# Antibody contacts with YcfA-like protein

Target, YcfA-like protein: MLGLGNGLCSVRRHVGRIRRTWERVINGEADANLDFDDVITLLMALGFRQRVRGSHHALMRPKLDRPLTLQRAGNKAKPYQVRQVRAVILAYNLDLEV

Starting Fv, numbered sequentially along each chain: VH: QVQLQESGPGLVAPSQSLSITCTVSGFSLANRYVNWVRQPPGKGLEWLGMIQSDGSTNYNSALKSRLSISKDNSKSQVFLKMNSLHTDDTARYYCARKNHISLDYWGQGTTLTVSS VL: DIVLTQSPASLSASVGETVTITCRASGNINDRLAWYQQKQGKSPQLLVYYTSYLQDGVPSRFSGSGSGTQYSLKINSLQPDDFGSYYCQHGDNSTATFGGGTKLEIK

Here is the predicted structure of the unmutated complex.
């Protein structure tokens, strides 16, 4: 087994999952069925950095006026959190470049 | 800095095939979707299809049997091919970059005339 | 497949007037609607994305609104540069479709 082969497979699967999460957030038809961690990973791929205190994730990015704060409550993101993420993406016209 | 530019044959006979190249700069085709749109003279915009960052394609269902979209990421080029041309395929052909659900940057377009 | 019906097909207006162009979808499109301006002989330019977000550089006298199946583009205080054709567009991850267009002419 080539060491690069296993790492490359994981990278492709990770990028594909980020892009699927992006598509589901933008389309707005699956807001009740997104994993919280996938939403966080999407935000980091969009250039956010996070600070975590307990269940609170504060996400910050250049050009954002204030942090986007998401509270974890289980494995799924809540629909209102997904709407909040979509609104930030659209208001700042963020691009996915992964 | 983002730019798209179409180039094509200009004039083609009926029943022949069309090949148009979209050359892009300022972004990576590995990261972005590119769409093809046409506009017959004096008429509206018609979506033809797109190629996704991973190379997957989607086509206008009415034209799917005649269309093929492909790309070469290393050359920053997207290709539109259309077979079995009719005079009704006379149009200006655009490529455009997708962002979210919309097309934020467009090429200048290239005119195809299908005439005997 | 979603069909978009724009109205009116053409519209005459004077500089300084306010106009509204409408786009009706054959089914719920969940705000996934964009508006484009096309001046004679030029490529389309994005004005509004996702119903109501203005593309960078677009004057605030342009505004989009709507929900479900009914959407509008409003242009306040028309300027000479605003004349041309306007198209609505629905899209998702795998498809796109355009309305039939509205030609805005100077009266």
């Amino acid at each position: 087994m080539l060491g690069l082969g296993n790492g490359l497979c994981s990278v492709r699967r990770h990028v594909g999952r980020i892009r699927r999460t992006w598509e589901r957030v933008i389309n707005g038809e699956a807001d009740a069925n997104l994993d919280f961690d996938d939403v966080i990973t999407l935000l980091m791929a969009l250039g956010f950095r996070q600070r975590v205190r307990g269940s609170h994730h504060a996400l910050m990015r250049p050009k954002l006026d204030r942090p986007l704060t998401l509270q974890r409550a289980g494995n799924k993101a809540k629909p209102y959190q997904v709407r909040q993420v979509r609104a930030v993406i659209l208001a700042y016209n963020l691009d996915l470049e992964v | 800095q983002v730019q798209l530019q179409e180039s094509g044959p200009g004039l083609v006979a009926p029943s022949q095939s069309l090949s148009i190249t979209c050359t892009v700069s300022g972004f990576s085709l590995a990261n972005r979707y590119v769409n093809w749109v046409r506009q017959p003279p004096g008429k509206g915009l018609e979506w033809l299809g797109m190629i996704q960052s991973d190379g997957s394609t989607n086509y206008n269902s009415a034209l799917k049997s005649r269309l093929s979209i492909s790309k070469d990421n290393s050359k920053s080029q997207v290709f539109l091919k259309m077979n079995s041309l009719h005079t009704d395929d006379t149009a200006r052909y655009y490529c455009a970059r997708k962002n979210h659900i919309s097309l934020d940057y467009w090429g200048q377009g290239t005119t195809l005339t299908v005439s005997s | 497949d979603i069909v978009l019906t724009q109205s009116p097909a053409s519209l005459s207006a004077s500089v300084g007037e306010t106009v509204t162009i409408t786009c009706r979808a054959s089914g719920n499109i969940n705000d996934r609607l964009a508006w484009y301006q096309q001046k004679q002989g030029k490529s389309p330019q994005l004005l509004v994305y996702y119903t109501s977000y203005l593309q960078d550089g677009v004057p605030s006298r342009f505004s989009g609104s709507g929900s479900g199946t009914q959407y509008s583009l409003k242009i306040n205080s028309l300027q000479p540069d605003d004349f041309g054709s306007y198209y609505c567009q629905h899209g998702d991850n795998s498809t796109a479709t355009f309305g039939g267009g509205t030609k805005l002419e100077i009266k």

All structures and binding outcomes here are predicted from modeled complexes, not measured.

## The target's D95 loop and E23 helix

The first mutant is VH N99D/VL N93S. VH N99, in CDR-H3, hydrogen-bonds to target N93 and D95, while VL N93, in CDR-L3, packs against target E23. The model expects binding to fall sharply, and no reliable pose emerges. Repulsion between the new aspartate and target D95 is a plausible cause.

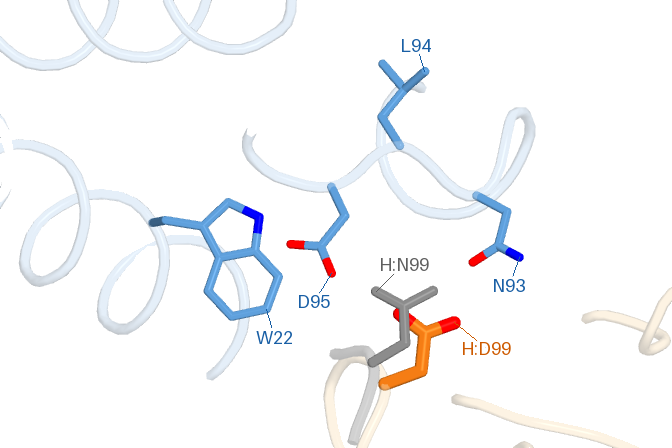
VH N99D near target N93 and D95, with the old side chain gray, the new one orange and the target blue. Dashes in these pictures mark polar contacts in a single prediction; the description keeps to bonds found in a majority of the models.

VH R32F/Y33L alters CDR-H1, where R32 forms a salt bridge with target D95, and Y33 lies against target R19 and hydrogen-bonds to E23. Predicted binding heads steeply downward, with no dependable pose. Neither hydrophobic replacement can supply those polar bonds, which probably matters.

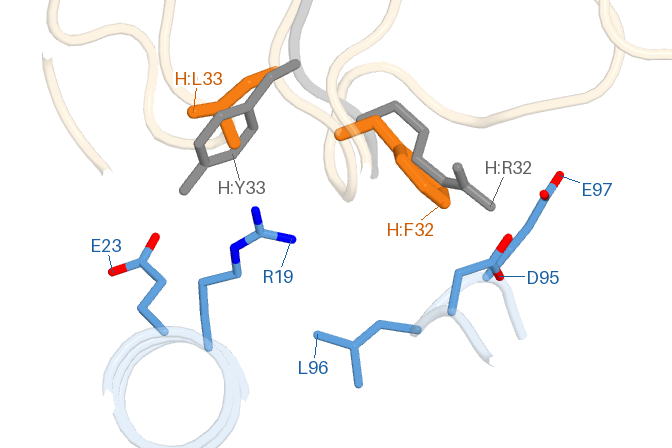
VH R32F/Y33L with target R19, E23 and D95.

## The light-chain surface

In VL Q55N/N93Y, Q55 of CDR-L2 starts out hydrogen-bonded to target N93, and VL N93 rests on E23. According to the prediction, this mutant binds about as well as the baseline. The shorter N55 hardly reaches its partner, while Y93 hydrogen-bonds to target W22 and covers W22, E23 and I26. Gain and loss may cancel.

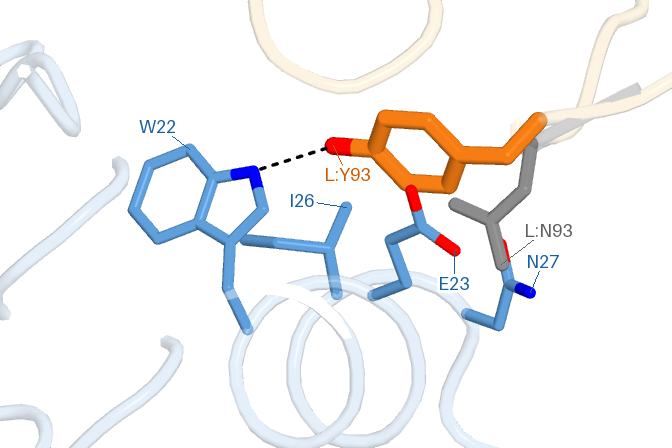
VL N93Y with target W22, E23 and I26.

VL Y49F/D92E changes a framework tyrosine that packs on target L90 and N93 and hydrogen-bonds to L90's backbone, plus an aspartate grazing target N27. Carrying both, the binder forms a weaker predicted interaction. F49 keeps the packing but loses the bond, E92 finds no lasting partner, and VH R32 gains a bond to target L96's backbone. These contacts leave the cause unsettled.

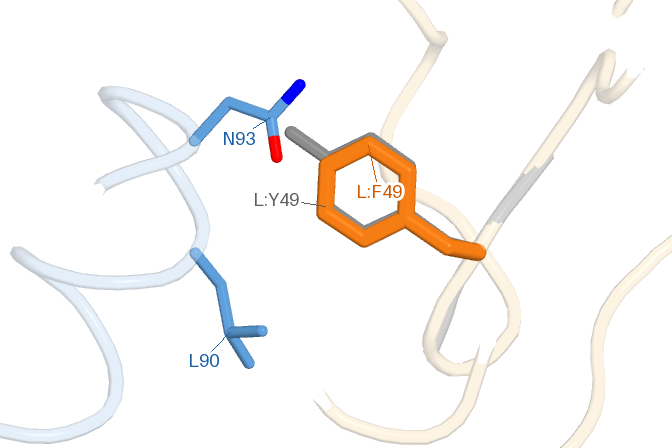
VL Y49F with target L90 and N93.

Next is VL R32N/Y53R. R32, in CDR-L1, pairs with target E29 and holds N27 by packing and a backbone hydrogen bond; Y53 covers target L90 and A91. In binding, this mutant is predicted to be far inferior to the baseline, and its pose is uncertain. Removing one charge from a salt bridge and placing another on a hydrophobic patch could both hurt.

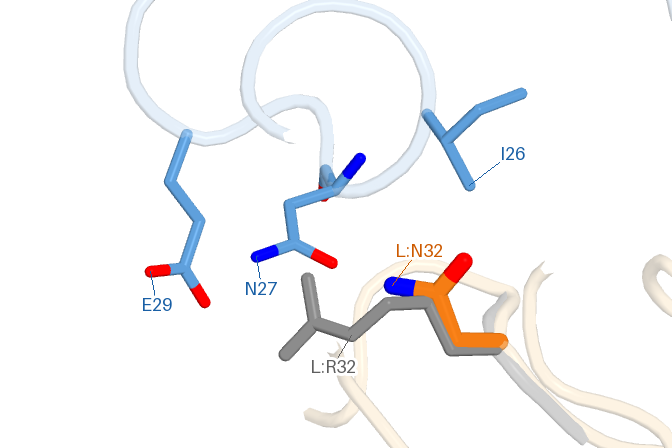
VL R32N, overlaid on the baseline pose, with target I26, N27 and E29.

## Around target N93 and E23

VH N99R/VL N93Y revisits the asparagines that touch target N93 and D95 (VH) and E23 (VL). When it enters the baseline, predicted binding holds roughly steady. R99 forms a salt bridge with D95 and Y93 again bonds to W22, but VH N31 loses packing on target E97 and VL Q55 its bond to target N93, perhaps offsetting the gains.

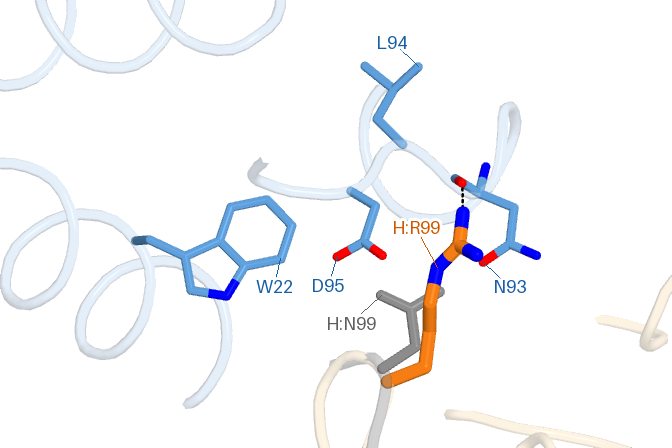
VH N99R with target N93, L94 and D95.

VH Y33K/VL Y49W replaces the tyrosines facing target R19 and E23 (VH) and L90 and N93 (VL). The model expects a large drop in binding and gives no trustworthy pose. Lysine may be repelled by R19, or tryptophan may be too bulky.

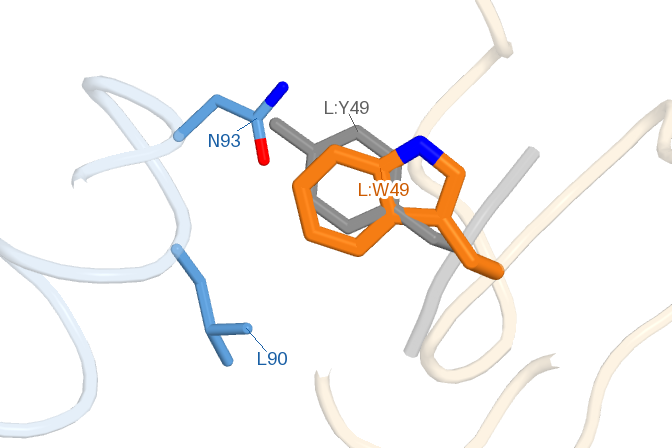
VL Y49W with target L90 and N93.

VH Q52K/VL N93Y changes two neighbors of target E23: Q52 of CDR-H2 brushes it, and VL N93 packs against it. The predicted direction for binding is upward, and this becomes the baseline. Y93 bonds to target W22 and covers E23, I26 and N27, although VH contacts with D95 and I26 thin out. K52 only grazes E23 here, but its charge may help, since N93Y's earlier pairings brought no net gain.

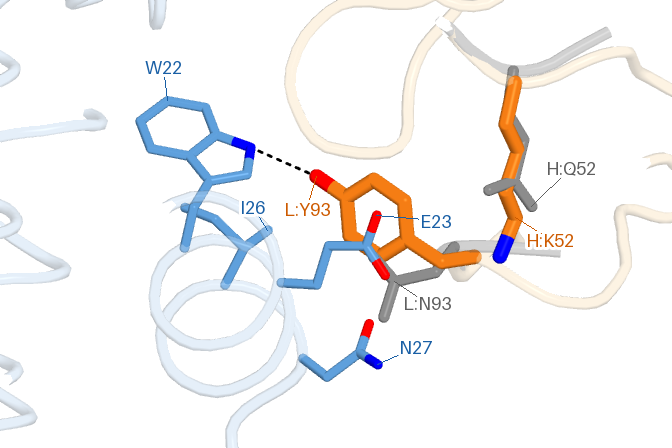
VH Q52K/VL N93Y with target W22, E23, I26 and N27.

## CDR-H1 and the acidic residues

In VH N31T/R32K, N31 packs on target E97 and bonds through its backbone to R19, while R32 by now pairs with both D95 and E97. The prediction has this mutant binding better than the baseline, so both substitutions are kept. T31 retains those contacts and adds target V98. K32 keeps both salt bridges, packs on D95 and bonds to L96's backbone. Together they seem to fit the target's tail more closely.

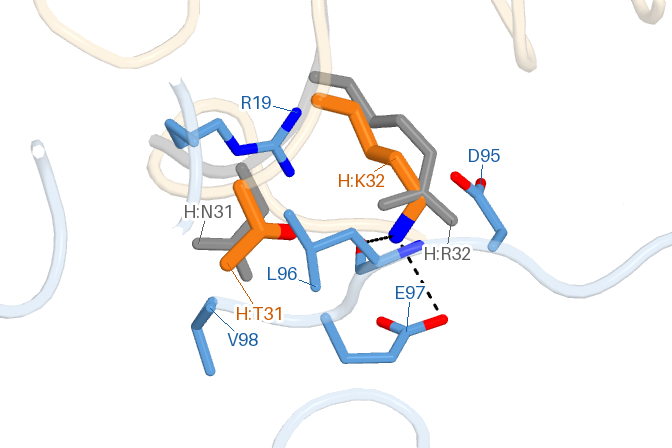
VH N31T/R32K with target R19 and D95 through V98.

VH Y33F/VL Y93R replaces the tyrosines that hydrogen-bond to target E23 and W22, respectively. With these substitutions, the modeled interaction is much weaker. F33 merely packs on E23, and R93 turns toward target N27 and E29. The salt bridges from VH K32 to E97 and, in the baseline model, from VH K52 to E23 also disappear. A new R93–E29 salt bridge apparently cannot compensate.

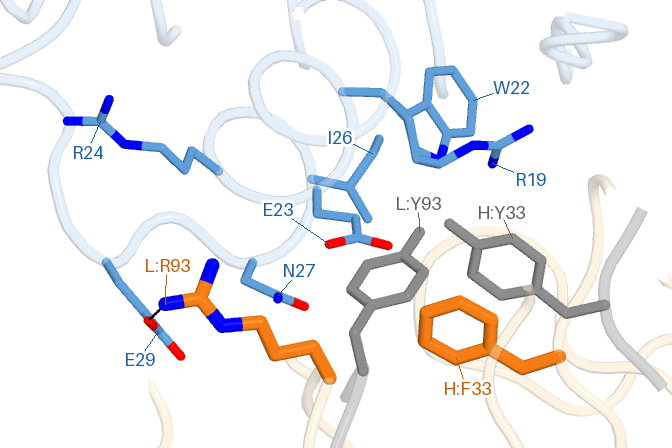
VH Y33F/VL Y93R with target R19, W22, E23 and E29.

## CDR-H3 and its neighbors

VH K98E/I101L changes a lysine with no stable target contact and an isoleucine that skims target I26 and N27. This presumably makes the binder superior in predicted binding, and it becomes the baseline. L101 packs on I26, while E98 stays off the target. VH Y33 gains packing on E23 and VL D92 a backbone bond to N27, though VH H100 loses contacts. Leucine's shape may fit better, but an indirect effect of E98 is possible.

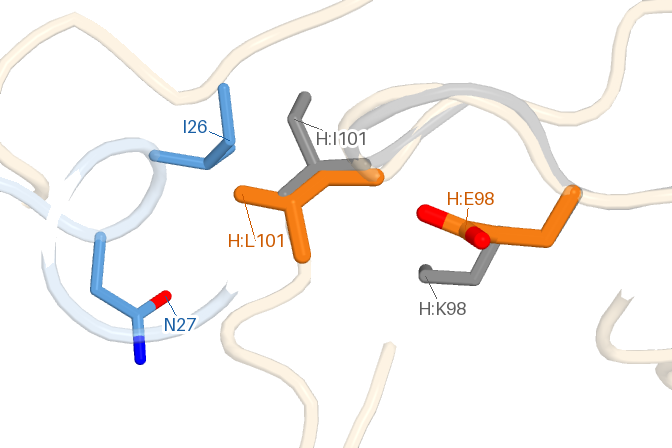
VH K98E/I101L with target I26 and N27.

In VH N99T/VL Y49H, N99 now packs on target D95, and Y49 still holds L90 and N93. When these substitutions are introduced, predicted binding changes little. Both new residues make only marginal contact, while VH H100 shifts from target I26 toward W22 and I89, possibly compensating. Y49's hydrogen bond therefore seems dispensable in this setting.

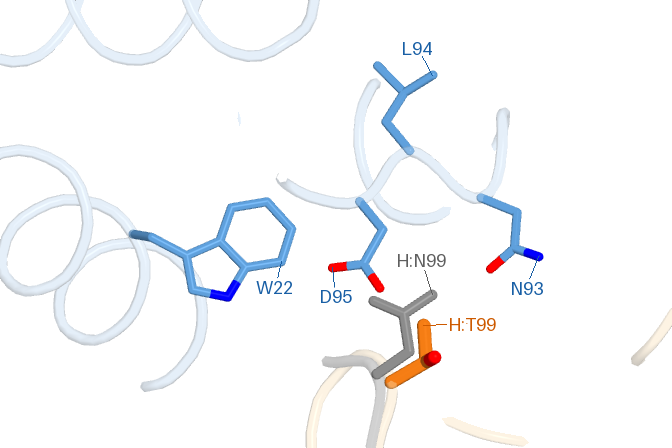
VH N99T with target N93, L94 and D95.

## Both sides of the E23 helix

VH K52H/VL R32N alters the salt-bridge partners of target E23 and E29, respectively. The model expects binding to fall steeply. H52 loses steady contact, and N32 keeps only the bond to N27's backbone. Losing positive charge opposite these glutamates is the likely explanation.

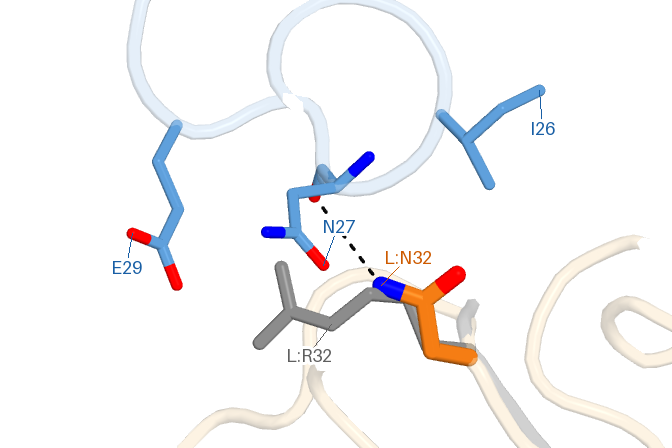
VL R32N with target I26, N27 and E29.

VH Y33P/R97M changes the tyrosine on target R19 and E23 and an arginine now just touching D95. Predicted binding moves sharply downward. Neither replacement holds the target, and VH T31 and K32 lose packing on its tail. Proline may distort CDR-H1 besides removing the ring and hydroxyl.

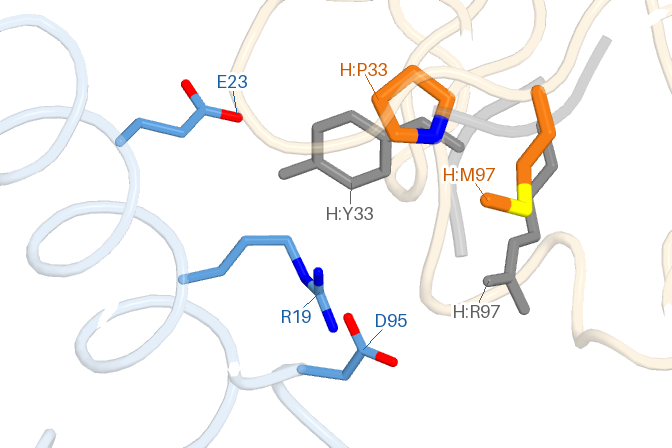
VH Y33P/R97M with target R19, E23 and D95.

In VH L101Y/VL N30L, L101 packs on target I26 and N30 hydrogen-bonds to E29. According to the prediction, this mutant binds far worse than the baseline. Y101 scarcely touches I26, L30 only leans on E29, and the VH K52–E23 salt bridge is lost. An oversized ring and a missing polar partner may both contribute.

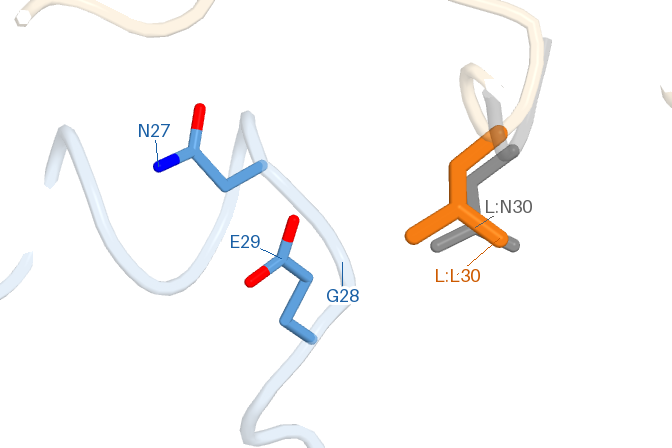
VL N30L with target N27, G28 and E29.

## The whole interface

The best design carries VH N31T/R32K/Q52K/K98E/I101L and VL N93Y. Its interface is confidently modeled, and it is predicted to bind far better than the start.

Final Fv: VH: QVQLQESGPGLVAPSQSLSITCTVSGFSLATKYVNWVRQPPGKGLEWLGMIKSDGSTNYNSALKSRLSISKDNSKSQVFLKMNSLHTDDTARYYCARENHLSLDYWGQGTTLTVSS VL: DIVLTQSPASLSASVGETVTITCRASGNINDRLAWYQQKQGKSPQLLVYYTSYLQDGVPSRFSGSGSGTQYSLKINSLQPDDFGSYYCQHGDYSTATFGGGTKLEIK

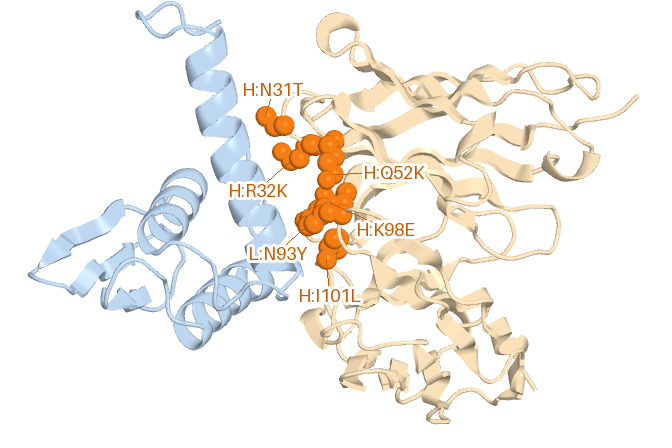
The final complex, target pale blue and binder pale orange, with changed side chains as orange spheres.

The predictions favor positive side chains opposite the target's acids: VH K32 at D95 and E97, VH K52 at E23, and VL R32 at E29, supported by polar VL N30. They favor tyrosines that both pack and hydrogen-bond, at VH 33 and VL 93, and a small threonine at VH 31 beside target V98. VH H100 and L101 and VL Y49, Y50 and Y53 cover the hydrophobic patch of target I26, L90 and A91.

Changes to avoid include replacing VH Y33, neutralizing VL R32, placing an acid at VH 99 beside target D95, and enlarging VL 49 or VH 101. Because every mutant changes two positions, these single-residue preferences remain inferences.